Scientist: The starting design is a 76-residue minibinder against an Hpt domain-containing protein from a Bdellovibrionales bacterium.

Target: MGDRLSFDRESFMSLIEGDKELFLSLLSLFEDDWPQLVEKIRTGLQKGDKQTVEAMAHRLKGNLRNFYANQAAQLAQQLEDSGKKGELDGKEPILNDLVVLLNQVQADLRLFLKEMN

Starting binder: MKKLTEEEARELIARVAFAEIRPPELLIEAGDALREFYEERGEKIERPENLTEEERAKAAFRFIIYLAKREREAAQ

Computed backbone of the complex, before any changes:
């Protein structure tokens, strides 16, 4: 029981219904997007740019919801709320935790894709 | 739904891709609007007949995710 649940496999399989092309498209969009979104959020937190933090966290949350990666999506939601309220102090640890989960989600998605072969 | 501008089409694609639009009927409406937008630009977009609402919503989602990937590749 040391493994974390990075995404809900059953819900995600219900969404894609075994369609590997759809899975590959969603995965490609996620992999292309999330590193840049994280860096924009980090810069926004450092510079007090609440609008960028809100918008980029919102996009990241949406990407994660497509995979039913609910734990990671919760952290993205917290960053989005921080941006909306303009309460940015002390939020970089939340982003750092989210990056750990993002890497895990990506790795787990790639393994799940191999299992569908 | 009114006819989409290019900017509105990109925004609609993004809203579906970022899970802002999830209800089946709204996915179908988004897919129909985007199909009309691209057909007006000369693309032929097939839609199988005799689909249930759930099948239409999933087909719309697949189509819109294809558009999102295509938009990303064109920007590179």
């Amino acid at each position: 029981m040391g493994d974390r649940l990075s995404f809900d496999r059953e819900s995600f399989m219900s969404l894609i219904e075994g369609d590997k092309e759809l899975f590959l498209s969603l995965l490609s969009l996620f992999e292309d997007d999330w590193p840049q979104l994280v860096e924009k959020i980090r810069t926004g937190l450092q510079k007090g740019d609440k609008q960028t933090v809100e918008a980029m966290a919102h996009r990241l949350k949406g990407n994660l919801r497509n995979f039913y990666a609910n734990q990671a999506a919760q952290l993205a939601q917290q960053l989005e709320d921080s941006g909306k309220k303009g309460e940015l102090d002390g939020k970089e640890p939340i982003l750092n935790d989210l990056v750990v989960l993002l890497n895990q989600v990506q790795a787990d998605l790639r393994l799940f894709l191999k299992e569908m072969n | 739904m009114k006819k989409l501008t290019e900017e509105e089409a990109r925004e609609l694609i993004a809203r579906v891709a970022f899970a802002e639009i999830r209800p089946p009927e709204l996915l179908i409406e988004a897919g129909d609007a985007l199909r009309e937008f691209y057909e007006e630009r000369g693309e032929k977009i097939e839609r199988p007949e005799n689909l249930t609402e759930e099948e239409r919503a999933k087909a719309a989602f697949r189509f819109i995710i294809y558009l999102a990937k295509r938009e990303r590749e064109a920007a590179q």

How does it sit?

Colleague: The binder's third helix lays Phe61, Ile65 and Ala68 across target Leu15, Leu22, Leu26 and Leu29, flanked by salt bridges. Binder residues 17 to 20, where the first helix becomes a loop, meet the target between His58 and Asn66. All structures and binding effects here are computed, not measured.

Scientist: What about Glu20Leu/Arg22Leu, in that loop? Glu20 hydrogen-bonds to target His58, and Arg22 grazes target Arg65, Asn66 and Tyr68.

Colleague: It is predicted to impair binding severely, and no reliable pose emerges. Leucine cannot make that hydrogen bond, though either substitution could be responsible.

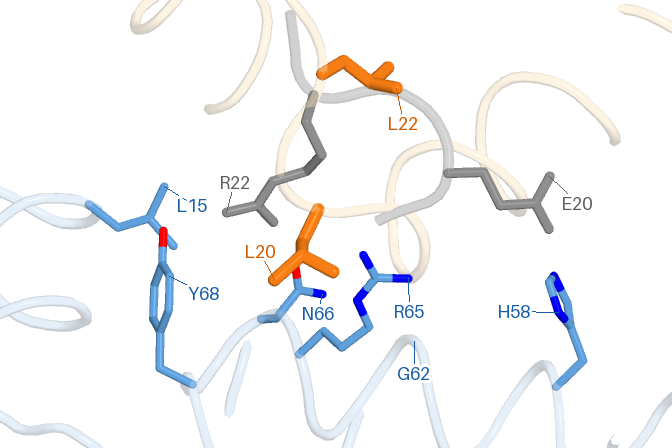
Glu20Leu/Arg22Leu overlaid on the earlier pose near target His58 and Arg65, with old side chains gray, new ones orange and target residues blue. Throughout, dashed lines are the polar contacts of just the one model drawn; the description keeps to bonds found in a majority of the models.

Scientist: And Arg22Val/Ala68Ser/Arg72Lys? In the third helix, Ala68 and Arg72 rest on target Leu29, and Arg72 pairs with target Asp33.

Colleague: This mutant scores below the start. Val22 makes no lasting contact, and polar Ser68 only skims Leu29. Lys72 keeps arginine's contacts but approaches target Arg59. Poorer packing or charge repulsion may contribute.

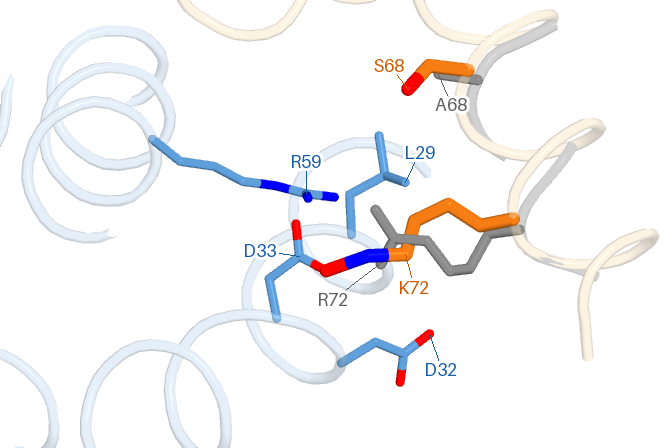
Arg72Lys and Ala68Ser beside target Leu29, Asp33 and Arg59.

Scientist: Take Glu20Arg/Arg62Leu/Arg72Lys. Arg62, in the third helix, lies on target Leu22 and forms salt bridges with target Glu17 and Asp19.

Colleague: Expected affinity falls sharply, with no dependable pose. Reversing Glu20's charge and removing Arg62's are both plausible causes.

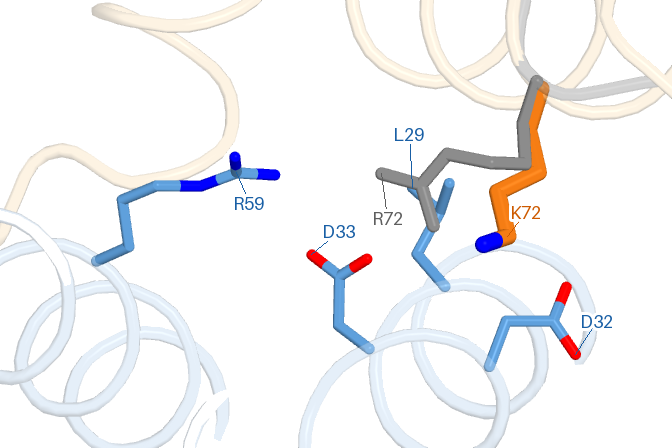
Arg72Lys overlaid on the earlier pose near target Leu29 and Asp33.

Scientist: What of Lys58Arg/Arg72Gln? Lys58, also in the third helix, pairs with target Glu17, as Arg72 does with Asp33.

Colleague: Predicted binding is essentially unchanged, so the starting design remains the template. Arg58 keeps its salt bridge. Gln72 still covers target Leu29 and hydrogen-bonds to target Asp32, perhaps offsetting the lost charge pair.

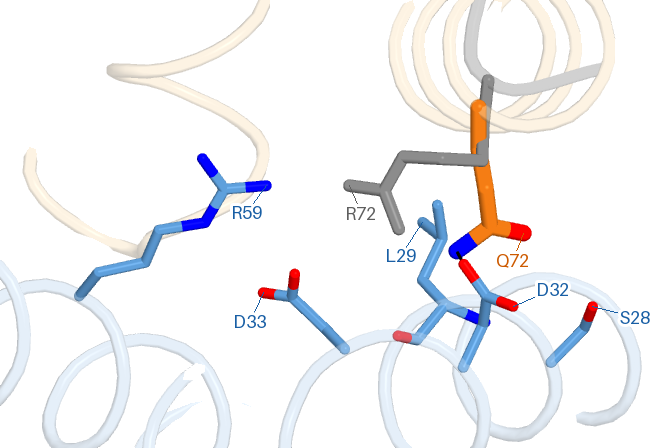
Arg72Gln beside target Leu29, Asp32 and Asp33.

Scientist: How does Ala17Tyr/Glu20Asn/Ala68Phe fare? Ala17 makes a backbone hydrogen bond to target Asn66, while Glu20 holds His58 and Ala68 touches Leu29.

Colleague: The modelled interface deteriorates. Yet Tyr17 adds packing on target Leu29 and hydrogen bonds to target Asp33 and Asn63, and Phe68 still meets Leu29. Asn20 keeps its hydrogen bond but loses packing against His58. That loss, or crowding by the rings, might outweigh the gains.

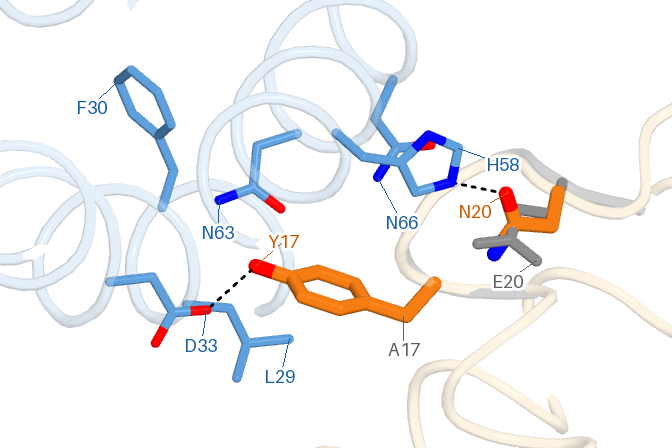
Ala17Tyr and Glu20Asn with target Leu29, Asp33, His58 and Asn63.

Scientist: And Asn50Gly, at a loop position with no lasting target contact?

Colleague: It is predicted to improve binding and becomes the template. Gly50 makes no contact either, so the interface offers no explanation. Glycine may suit the loop's backbone geometry.

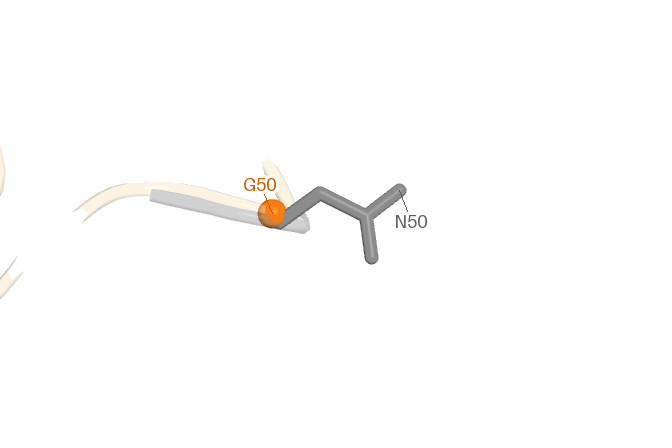
Asn50Gly, with no target residue close enough to draw.

Scientist: Consider Phe18Tyr/Tyr66Phe/Leu67Ala. Phe18, in the first helix, lies against target Arg59 and Asn63. Tyr66 and Leu67, in the third, have no stable target contacts.

Colleague: The mutant scores above the template, and all three substitutions carry forward. Tyr18 keeps the ring's packing and adds a hydrogen bond to target Asp33. Phe66 settles against target Glu21, Leu22 and Ser25, while Ala67 stays uninvolved. Both aromatic changes plausibly help, but neither is isolated.

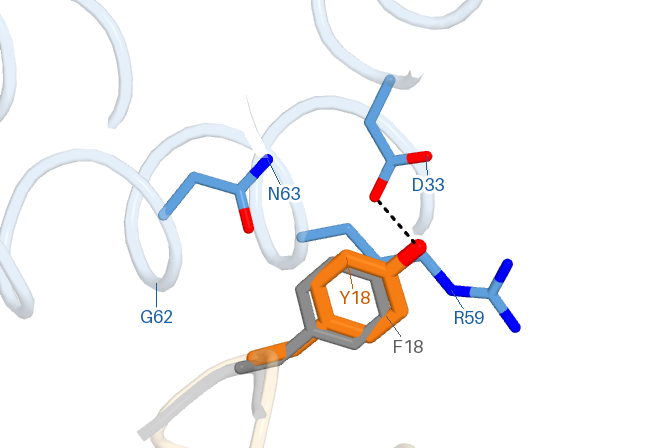
Phe18Tyr among target Asp33, Arg59 and Asn63.

Scientist: What about Ala17Leu/Lys69Ala? Ala17 has its backbone bond to target Asn66, and Lys69, in the third helix, now rests on target Ser25 and Ser28.

Colleague: The pair is expected to reduce affinity. Leu17 adds no contact, and Ala69 reaches only Ser25. The binder's loop also shifts: Ala19 leaves target Gly62, and Glu20 pairs with target Lys61. That rearrangement may be the cost.

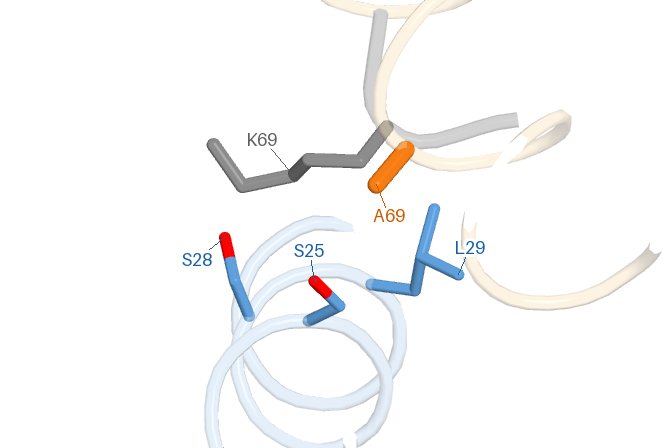
Lys69Ala beside target Ser25, Ser28 and Leu29.

Scientist: And Ala17Leu/Ile64Thr? Ile64 sits in the third helix without a lasting target contact.

Colleague: The modelled interface deteriorates badly. Leu17 again keeps just the backbone bond, and Ala19 again leaves target Gly62. Thr64 makes no contact, but a smaller, polar residue might weaken the binder's own packing.

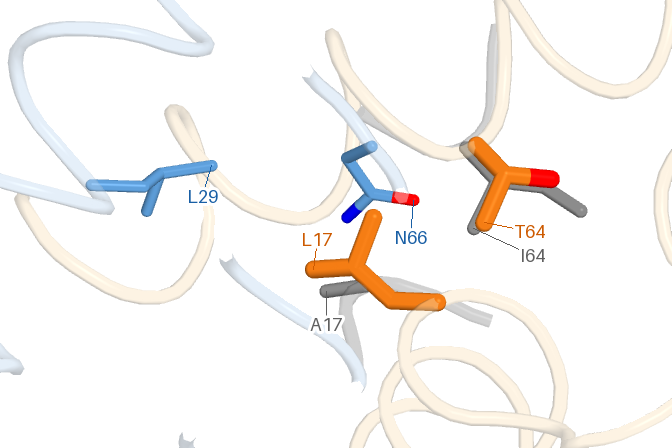
Ala17Leu and Ile64Thr with target Leu29 and Asn66.

Scientist: How about Glu55Gln/Lys69Ala? Glu55, in the third helix, doesn't engage the target, while Lys69 touches its Ser25 and Ser28.

Colleague: It scores level with the template, which stays. Gln55 remains unengaged, and Ala69 retains only Ser25, so the Ser28 contact seems dispensable.

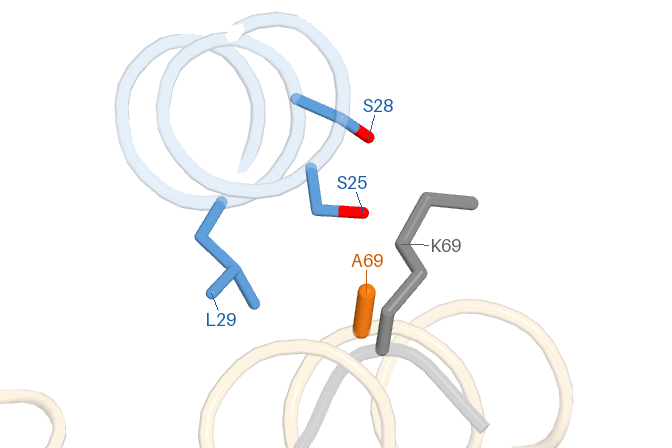
Lys69Ala near target Ser25 and Ser28.

Scientist: And Glu6Pro/Leu26Lys/Lys69Ala? Glu6 and Leu26, in the first and second helices, have no regular target partners.

Colleague: No appreciable change in binding is predicted, and nothing carries forward. Pro6 and Lys26 stay off the interface, and Ala69 merely brushes target Ser25 and Leu29. Again, the long lysine at 69 looks optional.

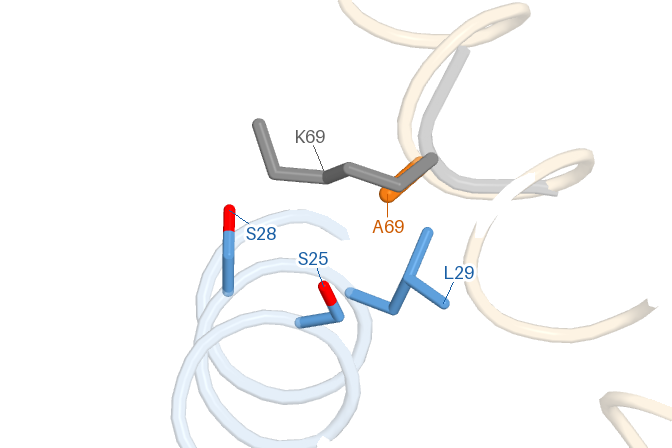
Lys69Ala with target Ser25 and Leu29.

Scientist: Take Glu20Arg/Lys58Asp/Arg72Leu. In this template, Glu20 leans on target His58, Lys58 engages target Glu17 and the Ser14 backbone, and Arg72 pairs with target Asp32 and Asp33.

Colleague: This scores far below the template, without a credible pose. Asp58 would face a like charge, and Leu72 cannot bond to either aspartate. Lost charge complementarity is likely, though Arg20 may share the blame.

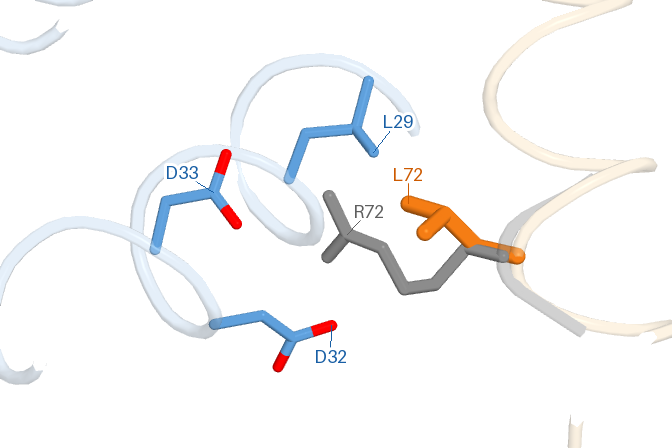
Arg72Leu overlaid on the earlier pose near target Leu29, Asp32 and Asp33.

Scientist: What does Phe61Asn/Arg62Glu do? Phe61 covers target Leu15 and Leu26, and Arg62 contacts target Asp19 and Leu22.

Colleague: It is expected to reduce affinity drastically, and the pose becomes uncertain. Asparagine is a poor partner for leucines, and glutamate would probably repel Asp19. Either could suffice.

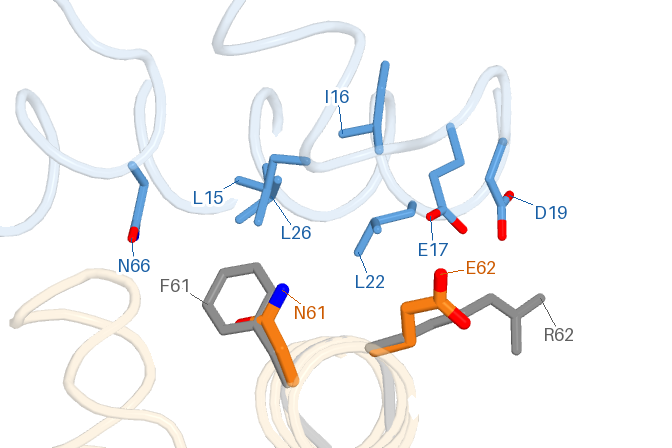
Arg62Glu and Phe61Asn overlaid on the earlier pose near target Leu15, Asp19, Leu22 and Leu26.

Scientist: And Phe66Glu/Lys69Ala/Arg72Lys? Phe66 lies across target Glu21, Leu22 and Ser25, with Lys69 on the serines and Arg72 on the aspartates.

Colleague: It is predicted to impair binding. Glu66 loses the ring's packing and brings negative charge near Glu21. Lys72 keeps target Asp33 but loses Asp32. Since Ala69 is tolerated elsewhere, those two substitutions are the likelier causes.

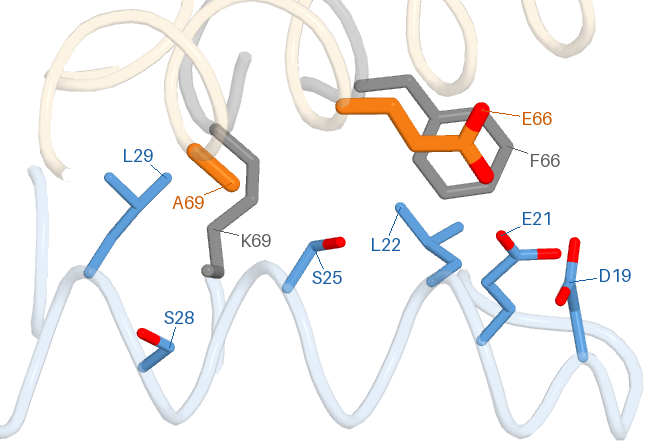
Phe66Glu and Lys69Ala near target Glu21, Leu22, Ser25 and Ser28.

Scientist: What about Ala17Leu/Leu26Lys? Ala17 offers only its backbone bond to target Asn66, and Leu26 has no target partner.

Colleague: The modelled interface improves, making this the template. Leu17 keeps that bond and now reaches target Leu29, while Lys26 stays clear. Glu20 hydrogen-bonds to target His58, and Lys69 to target Ser28. The leucine contact may help, but it is absent from the poorer Leu17 mutants, so any benefit seems to depend on the surrounding sequence.

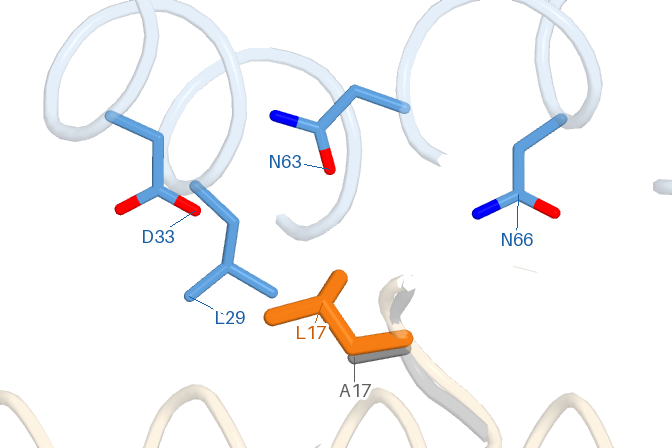
Ala17Leu beside target Leu29 and Asn66.

Scientist: And Ile65Leu? Ile65, in the third helix, nestles against target Leu22, Ser25 and Leu26.

Colleague: Predicted binding drops steeply, so Ile65 stays. Leu65 keeps the leucines but loses Ser25, and binder Phe61 loses target Leu26 and Asn66. Isoleucine branches nearer the backbone, a shape that probably fits here and helps seat Phe61.

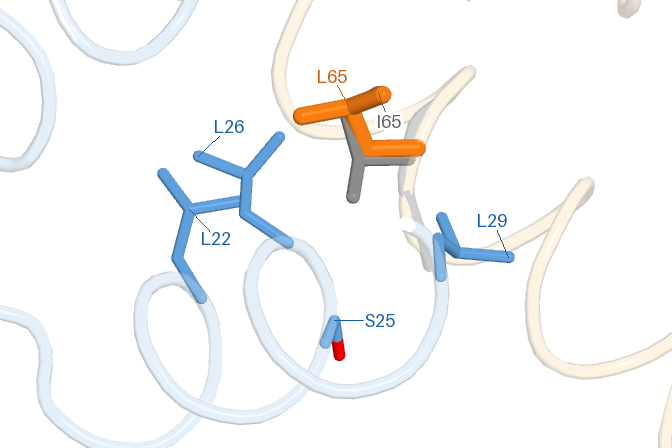
Ile65Leu among target Leu22, Ser25 and Leu26.

Scientist: Which design is best overall?

Colleague: The one carrying Ala17Leu/Phe18Tyr/Leu26Lys/Asn50Gly/Tyr66Phe/Leu67Ala. It scores far above the start, with a confidently predicted interface.

Final binder: MKKLTEEEARELIARVLYAEIRPPEKLIEAGDALREFYEERGEKIERPEGLTEEERAKAAFRFIIFAAKREREAAQ

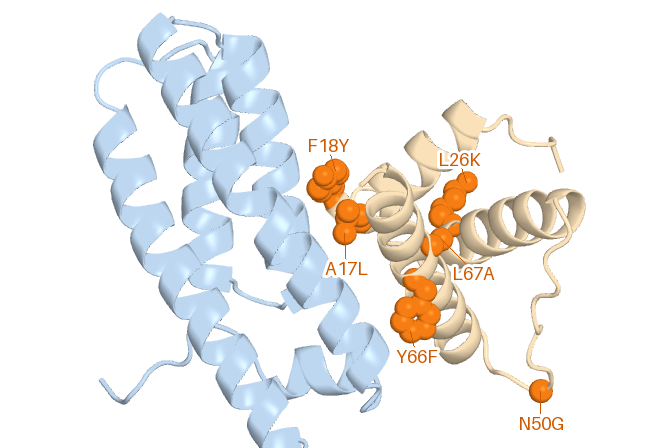
The final complex, with the target pale blue, the binder pale orange and side chains that differ from the start as orange spheres.

Scientist: So what does this target want from a binder?

Colleague: The predictions favor well-shaped hydrophobic side chains over its leucines: Phe61, Phe66 and especially Ile65, with Leu17 where it can reach target Leu29. Around them, they favor Tyr18 bonding to target Asp33, Glu20 against target His58, and positive charges at binder positions 58 and 62 facing target Glu17 and Asp19. Position 72 suits arginine or glutamine, which combine packing with polar bonding, and glycine suits loop position 50. Position 69 is comparatively forgiving.

They disfavor leucine at 65, acids at 58, 62 or 66, polar residues at 61 or 64, and replacing Glu20. Only the Gly50 and Ile65 preferences rest on single substitutions; the others are inferred from combinations.